Q: The target is a (2Fe-2S) ferredoxin domain-containing protein from Acidobacteriota: MTRPEKLVAHILVCAHKTCLRQGARDVAKELKQCLRENDLKRRVMLTAVDCLDQCGDGPLAVVYPDGVWYGDLEVEDARRIVEEHIIEGRVVRNRVLCMMRKEDVE

The starting binder is a nanobody: QVQLQESGGGLVQPGGSLRLSCAASGTTLNPRYNGWYRQAPGKERELVASIFRYDDPDYAESVEGRFTISRDNVKNTLYLQMNSLKPEDTAMYYCRDHATKSWGQGTQVTVSS

Predicted starting complex, target first:
């Protein structure tokens, strides 16, 4: 049973057909695998969502509550999101499309 | 180089308490993701307690209410307070720093009458 109050992050992955043609399935699979490997399944929710209105910039993922939108993701970037962003708190800067908050450039 | 050193294990009677420590060097535990795992003979290693940034803990159902994970950021040390110990808690206990993928060498906890 998911305990929302125990989540440290919620990752949204675009599963719209455009993103799927760009490889979103493999990115989502790697995200899920990396979360499992780090025992984060109870702490990080991964949700496949429909169009995020960023067609052409996929594969896309958004990490909340930080509000970081990632694009042009490759499979290795999925691992970096979990290891660097989620675990260490360091944004994967070379894949950022935008940040909803302009605070954290560490 | 990263080192994690567990201590505080031992032999206790059912109902007893122990406090495990994991002293870290070559890395900073806070604000990262750390955990205590245990492995009994013939069983898989299992996550017992974890702590995330903002000192946000979570526990396996089998130990919730009896164990408390904490972290001393000044001493760079992870703790596991183990109360109301049961024979099924007998295991080698390991700490892990997920950021560096590091494990300690373990400390034995034996709960026996």
């Amino acid at each position: 049973m998911t305990r929302p109050e125990k989540l440290v992050a919620h990752i949204l992955v675009c599963a719209h057909k455009t993103c799927l043609r760009q490889g979103a399935r493999d990115v989502a699979k790697e995200l899920k695998q990396c979360l499992r490997e780090n025992d984060l399944k109870r702490r990080v929710m991964l949700t496949a969502v429909d169009c995020l209105d960023q067609c052409g910039d996929g594969p896309l993922a958004v990490v909340y509550p930080d509000g970081v939108w990632y694009g042009d993701l490759e499979v290795e970037d999925a691992r970096r999101i979990v290891e660097e962003h989620i675990i260490e708190g360091r944004v994967v800067r070379n894949r950022v499309l935008c940040m909803m908050r302009k605070e954290d450039v560490e | 180089q990263v080192q994690l050193q567990e201590s505080g294990g031992g032999l206790v009677q059912p109902g007893g308490s122990l406090r495990l420590s994991c002293a870290a060097s070559g890395t900073t535990l806070n604000p990262r993701y750390n955990g205590w795992y245990r492995q009994a003979p013939g069983k898989e290693r299992e996550l017992v307690a974890s702590i995330f940034r903002y000192d946000d803990p979570d526990y396996a159902e089998s130990v919730e209410g009896r164990f408390t994970i904490s972290r001393d950021n000044v001493k760079n040390t992870l703790y596991l307070q183990m109360n109301s110990l049961k024979p099924e808690d007998t295991a080698m206990y390991y700490c892990r720093d997920h950021a560096t993928k590091s494990w300690g060498q373990g400390t034995q906890v034996t709960v026996s009458s």

What is the site like?

A: Target Val8, Leu40, Ile86 and Ile87 offer hydrophobic surface amid charged residues such as Lys6, Asp39, Arg42, Arg43, Asp66 and Glu88. Numbering is sequential along each chain, not an antibody scheme. All structures and binding effects here are computed, not measured, and may be mistaken.

Q: What do S50K, D56E and Y59F do to the binder?

A: Asp56 makes a salt bridge and a backbone hydrogen bond to target Arg43, while Ser50 and Tyr59 graze target Arg43 and Arg42 respectively. The predicted effect is strongly negative. No reliable pose emerges; Lys50 may repel the arginines.

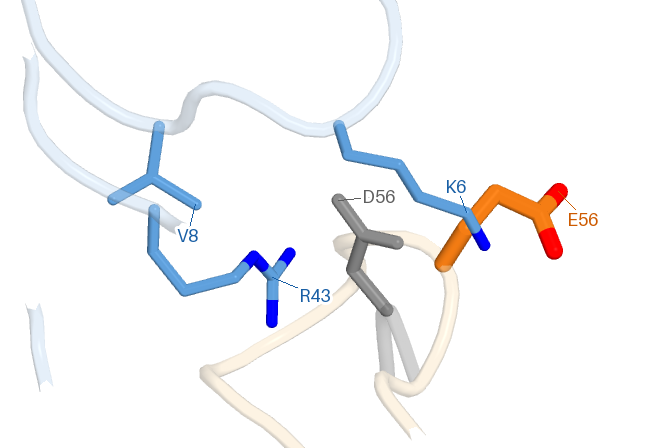
D56E overlaid on the parent's pose by target Lys6, Val8 and Arg43, with the old side chain gray, the new orange and the target blue. Each close-up shows one of several predicted models, with close polar atoms joined by dashes; some don't hold up in repeat predictions, and the text doesn't count them.

Q: And R53L, D58S and H98D?

A: Arg53 hydrogen-bonds to the target's Ile86 backbone, Asp58 pairs with target Arg42, and His98 rests on target Asn38 and Ile87. The trio is predicted to be very harmful. Its placement is uncertain, and losing the Asp58 salt bridge may contribute.

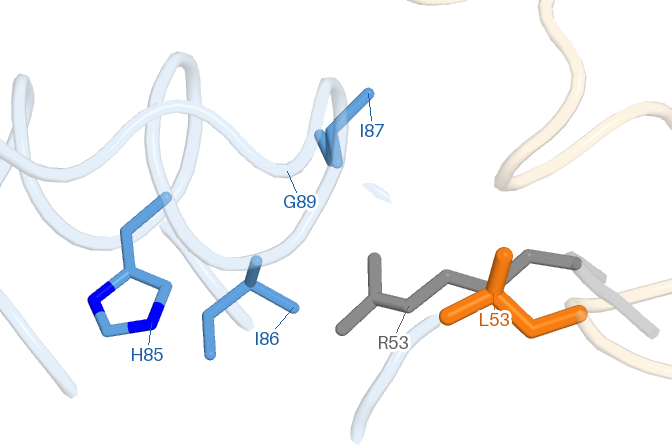
R53L overlaid on the parent's pose near target His85, Ile86 and Ile87.

Q: What about R32Y, F52Y and P57S?

A: Arg32 pairs with target Glu88, Phe52 lies against target Val8, Leu40 and Ile86, and Pro57's backbone bonds to target Lys6. The predicted effect is sharply negative, with no dependable pose. Tyr52's hydroxyl may suit that oily patch poorly.

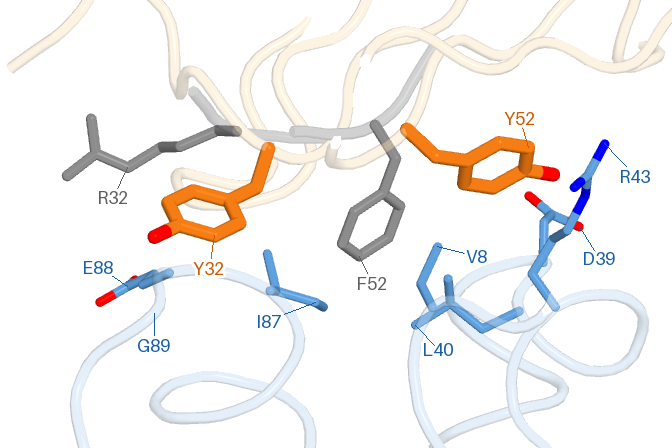
F52Y and R32Y with target Val8, Leu40 and Glu88.

Q: How do Y33H and H98R fare?

A: Tyr33, in CDR1, hydrogen-bonds to the backbone of target Asn38 and Asp39 and covers target Leu40 and Ile87; His98 shares Asn38 and Ile87. This mutant is predicted to be very harmful. Its docking is unclear, but histidine probably lacks tyrosine's reach.

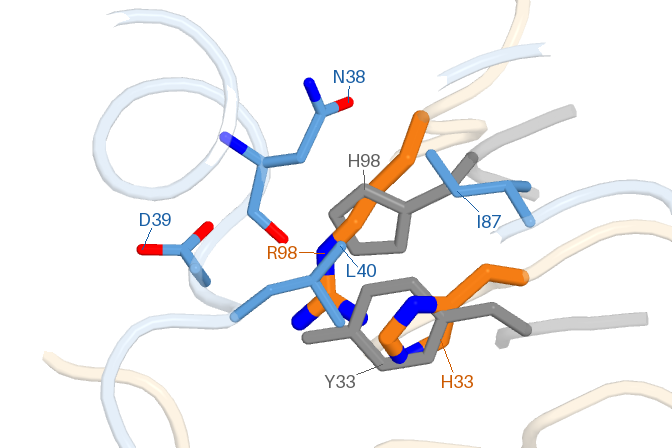
Y33H and H98R by target Asn38, Asp39, Leu40 and Ile87.

Q: R32H with S50W?

A: Arg32 bridges to target Glu88, and Ser50 just brushes target Arg43. The predicted effect is heavily negative. Without a trustworthy pose, lost charge and added bulk are both plausible causes.

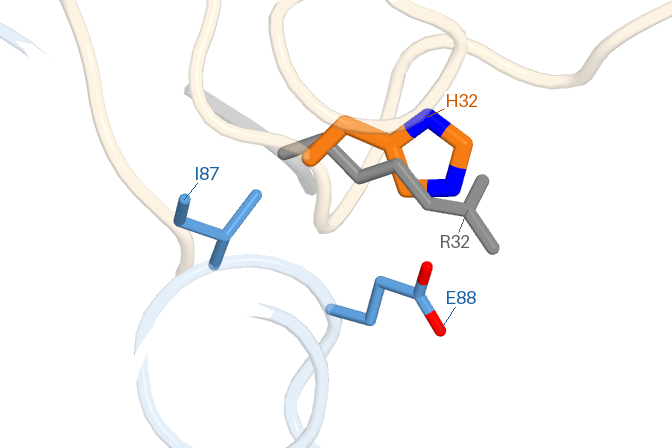
R32H beside target Ile87 and Glu88.

Q: Suppose S50W comes with F52W?

A: These CDR2 residues sit by target Arg43 and the hydrophobic patch, respectively. The pair is predicted to be very harmful. No convincing complex forms, perhaps because two tryptophans crowd the surface.

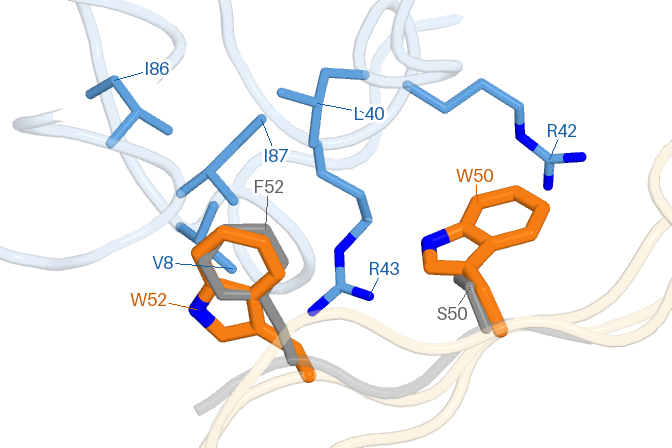
F52W and S50W near target Val8, Leu40 and Arg43.

Q: What of R32H, Y33N and D58V?

A: The old residues hold target Glu88, the Asn38 to Leu40 stretch, and Arg42, respectively. The predicted effect is strongly negative. The pose is unresolved; giving up two salt bridges and an aromatic ring probably costs too much.

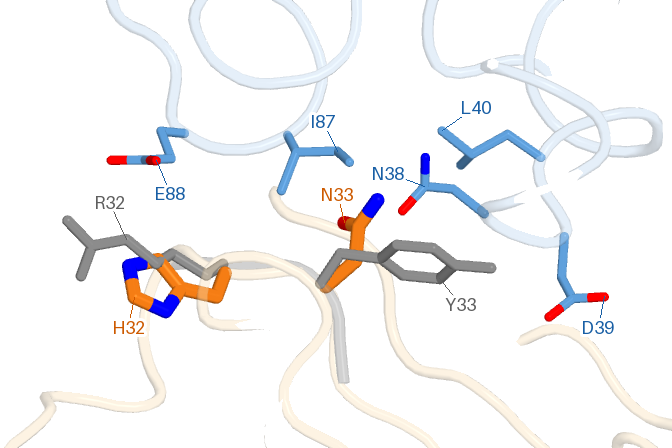
Y33N and R32H overlaid on the parent's pose by target Asp39, Leu40 and Glu88.

Q: And R53M with D56S?

A: Arg53 bonds to the target's Ile86 backbone, and Asp56 pairs with target Arg43. The predicted effect is positive, and this becomes the parent sequence. Ser56 keeps the backbone bond and hydrogen-bonds to Arg43 in place of the salt bridge. Met53 finds no steady partner, but binder Arg32 now reaches the backbone of target His85 and Ile86. That rearrangement may help, though neither mutation is isolated.

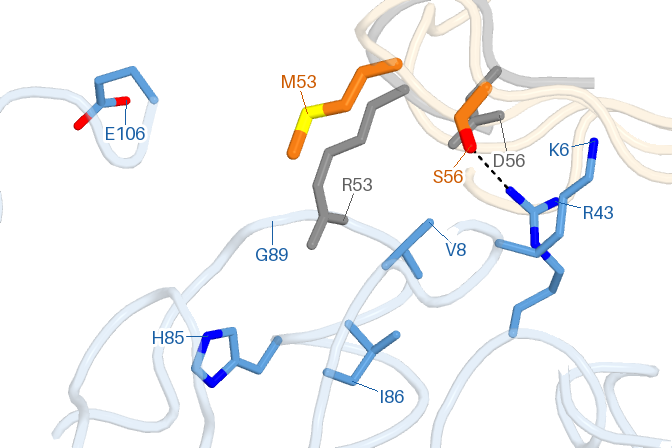
D56S and R53M with target Val8, Arg43 and Ile86.

Q: What do P57T and H98F change?

A: Pro57's backbone bonds to target Lys6, and His98 now only skims target Asn38 and Ile87. They are predicted to be harmless but no help, so the parent sequence stays. Thr57 keeps the bond and Phe98 leans on Asn38, while binder Arg32 loses some contacts. Gains and losses may cancel.

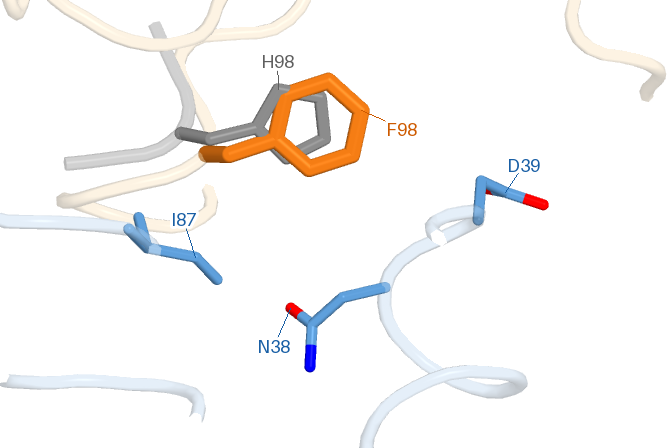
H98F near target Asn38, Asp39 and Ile87.

Q: How about N30S, P31N and F52L?

A: Asn30 and Pro31 have no lasting target contact; Phe52 touches target Val8 and Leu40. The set is predicted to be helpful and joins the parent sequence. Leu52 meets target Val8 and Arg43, and Asn31 grazes target Ile87 to Gly89. Binder Met53 settles on target Val8 and Ile86, and binder Tyr33 gains a backbone-to-backbone bond with Ile87, although Arg32 gives up its bonds to the target backbone. A smaller residue 52, or a freer CDR1 without proline, may allow this fit.

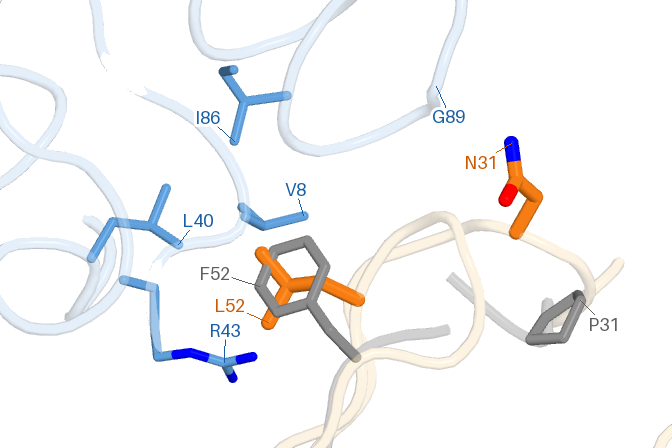
F52L and P31N with target Val8, Arg43 and Gly89.

Q: What happens with L52W, Y54S and H98W?

A: Leu52 touches target Val8 and Arg43, Tyr54 hydrogen-bonds to target Asp66, and His98 is barely engaged. The predicted effect is strongly negative. Both tryptophans find packing, but Ser54 lets go of Asp66. The binder also loses Tyr33's backbone bond to target Ile87 and Met53's contact with Val8, so the bulk may unseat it.

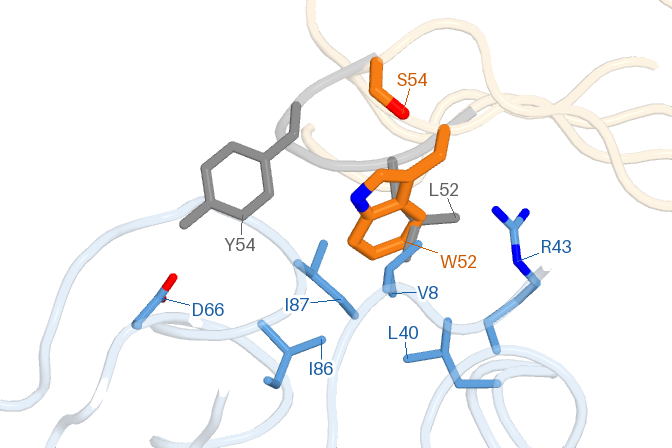
L52W and Y54S by target Val8, Leu40 and Asp66.

Q: And S50H, Y54S and P57Q?

A: Ser50 now hydrogen-bonds to target Arg43, Tyr54 holds target Asp66, and Pro57 skims target Lys6 and Arg43. This mutant is predicted to be harmful. His50 keeps the Arg43 bond and Gln57's backbone bonds to Lys6, but Ser54 seems too short for Asp66, and binder Tyr33 again loses its backbone bond to target Ile87.

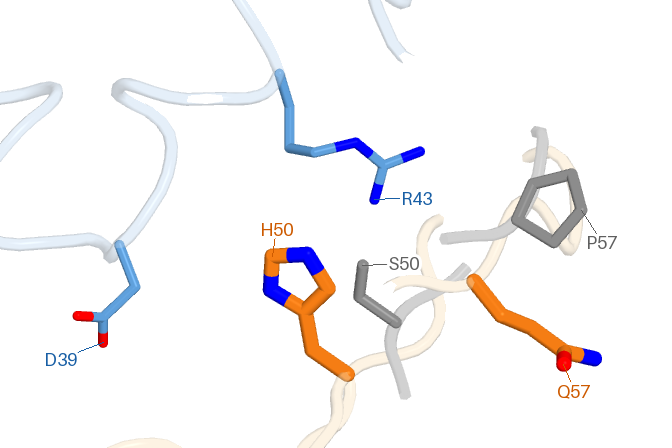
S50H and P57Q near target Asp39 and Arg43.

Q: T28I, L52F and H98F?

A: Thr28 has no steady contact, Leu52 sits on target Val8 and Arg43, and His98 grazes target Asn38, Asp39 and Ile87. The predicted effect is sharply negative. Phe52 covers target Val8, Leu40 and Ile86, yet the same Tyr33 bond and Met53's hold on Val8 vanish. Since Ile28 makes no steady contact and Phe98 was tolerated earlier, the ring at 52 is the likeliest cause.

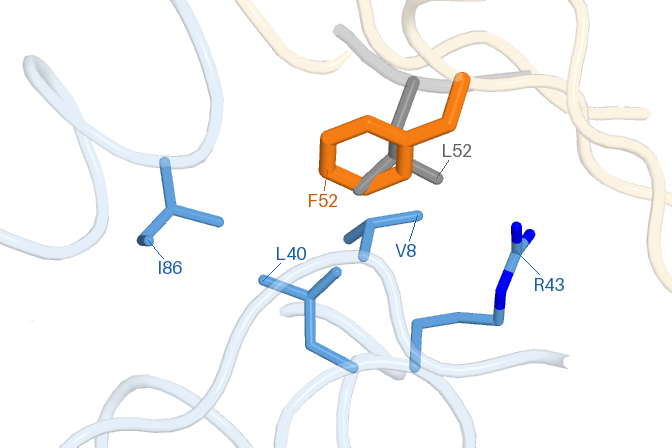
L52F with target Val8, Leu40, Arg43 and Ile86.

Q: What about M53N with P57T?

A: Met53 spans target Val8, Ile86 and Gly89; Pro57 lightly touches target Lys6 and Arg43. The pair is predicted to be harmful. Thr57's backbone bonds to Lys6, but Asn53 retains only Val8, probably being too short and polar for this patch.

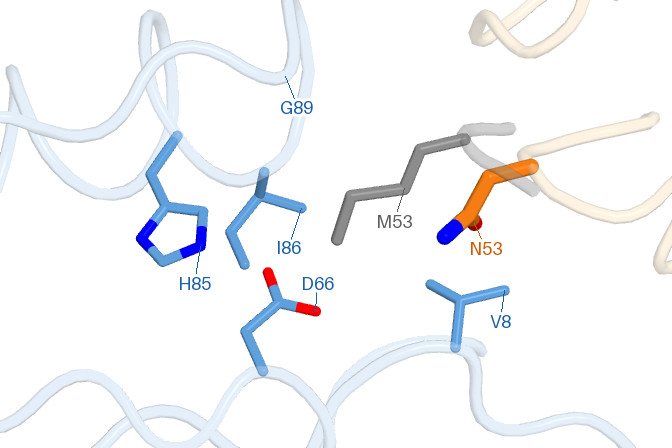
M53N by target Val8, Ile86 and Gly89.

Q: And Y54R with P57T?

A: Tyr54 rests on and hydrogen-bonds to target Asp66, while Pro57 contributes little contact. The predicted effect is positive, and both enter the parent sequence. Arg54 forms a salt bridge with Asp66 and bonds to the target's Val8 backbone. Thr57 hardly touches the target, so the long, charged arginine probably explains the gain.

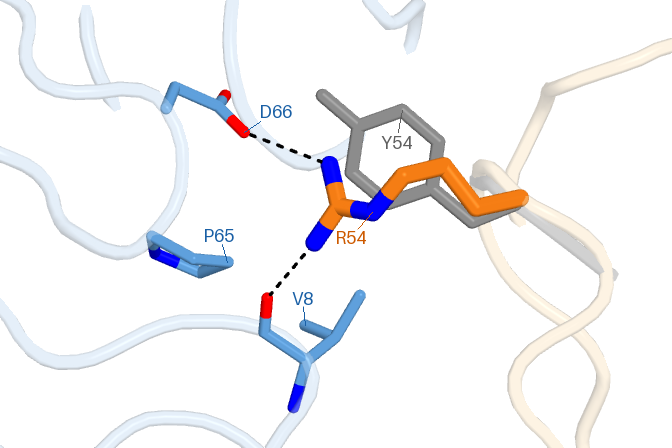
Y54R with target Val8, Pro65 and Asp66.

Q: What do R54I and Y59E do?

A: Arg54 links target Asp66 and Val8, and Tyr59 brushes target Arg42. They are predicted to be harmful. Glu59 still only brushes Arg42, while Ile54, unable to form side-chain hydrogen bonds, loses both partners, which is the likely cost.

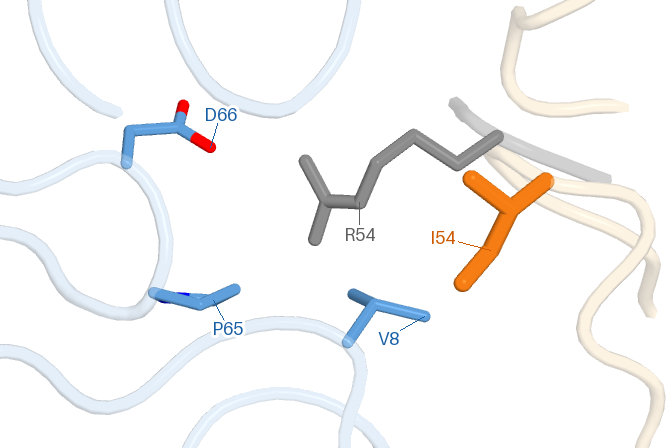
R54I near target Val8, Pro65 and Asp66.

Q: How about R32N, Y33L and S56D?

A: Arg32 lies against target Glu88, Tyr33 grips target Asn38 to Leu40 and Ile87, and Ser56 touches target Val8 and bonds to Arg43. The predicted effect is strongly negative. Asn32 only grazes Glu88. Leu33 keeps the packing and the Ile87 bond but drops the bonds to Asn38 and Asp39. Asp56 regains a salt bridge, apparently not enough to offset the lost hydrogen bonds.

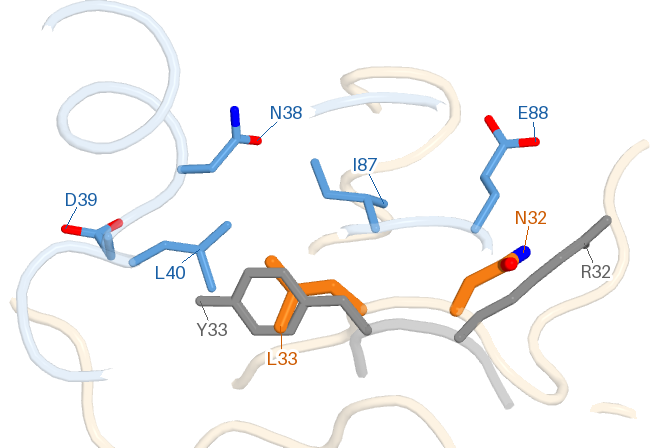
Y33L and R32N with target Asn38, Asp39, Leu40 and Glu88.

Q: Which design comes out best?

A: The one carrying N30S, P31N, F52L, R53M, Y54R, D56S and P57T, predicted to bind far better than the start, with a confidently modelled interface: QVQLQESGGGLVQPGGSLRLSCAASGTTLSNRYNGWYRQAPGKERELVASILMRDSTDYAESVEGRFTISRDNVKNTLYLQMNSLKPEDTAMYYCRDHATKSWGQGTQVTVSS

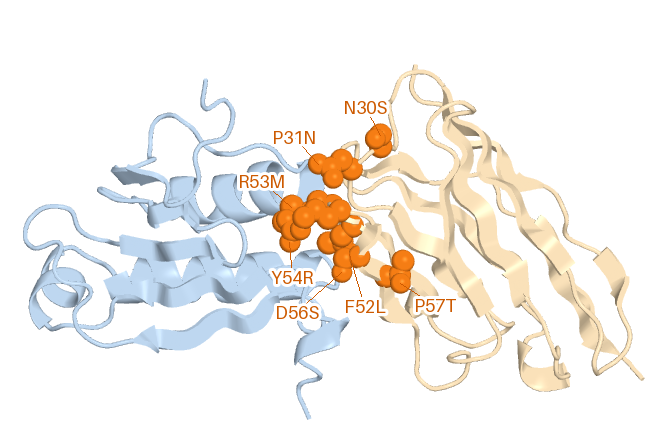
The final complex, target pale blue and binder pale orange, with changed side chains as orange spheres.

Q: What does this target want from a binder?

A: The predictions favor a tyrosine at binder 33, combining hydrogen bonds to the target backbone with packing on target Leu40 and Ile87. Around target Val8 and Ile86, they favor aliphatic side chains: leucine at binder 52 and methionine at 53. Binder 54 suits a long, positive residue that reaches target Asp66. Target Arg43 is served by small hydrogen-bonding serines at binder 50 and 56, target Lys6 and Arg42 by binder Asp58, and target Glu88 by binder Arg32.

They disfavor rings at binder 52, bulk at 50, short side chains at 53 or 54, and replacing Tyr33. Because the mutations always come in groups, each of these preferences is an inference.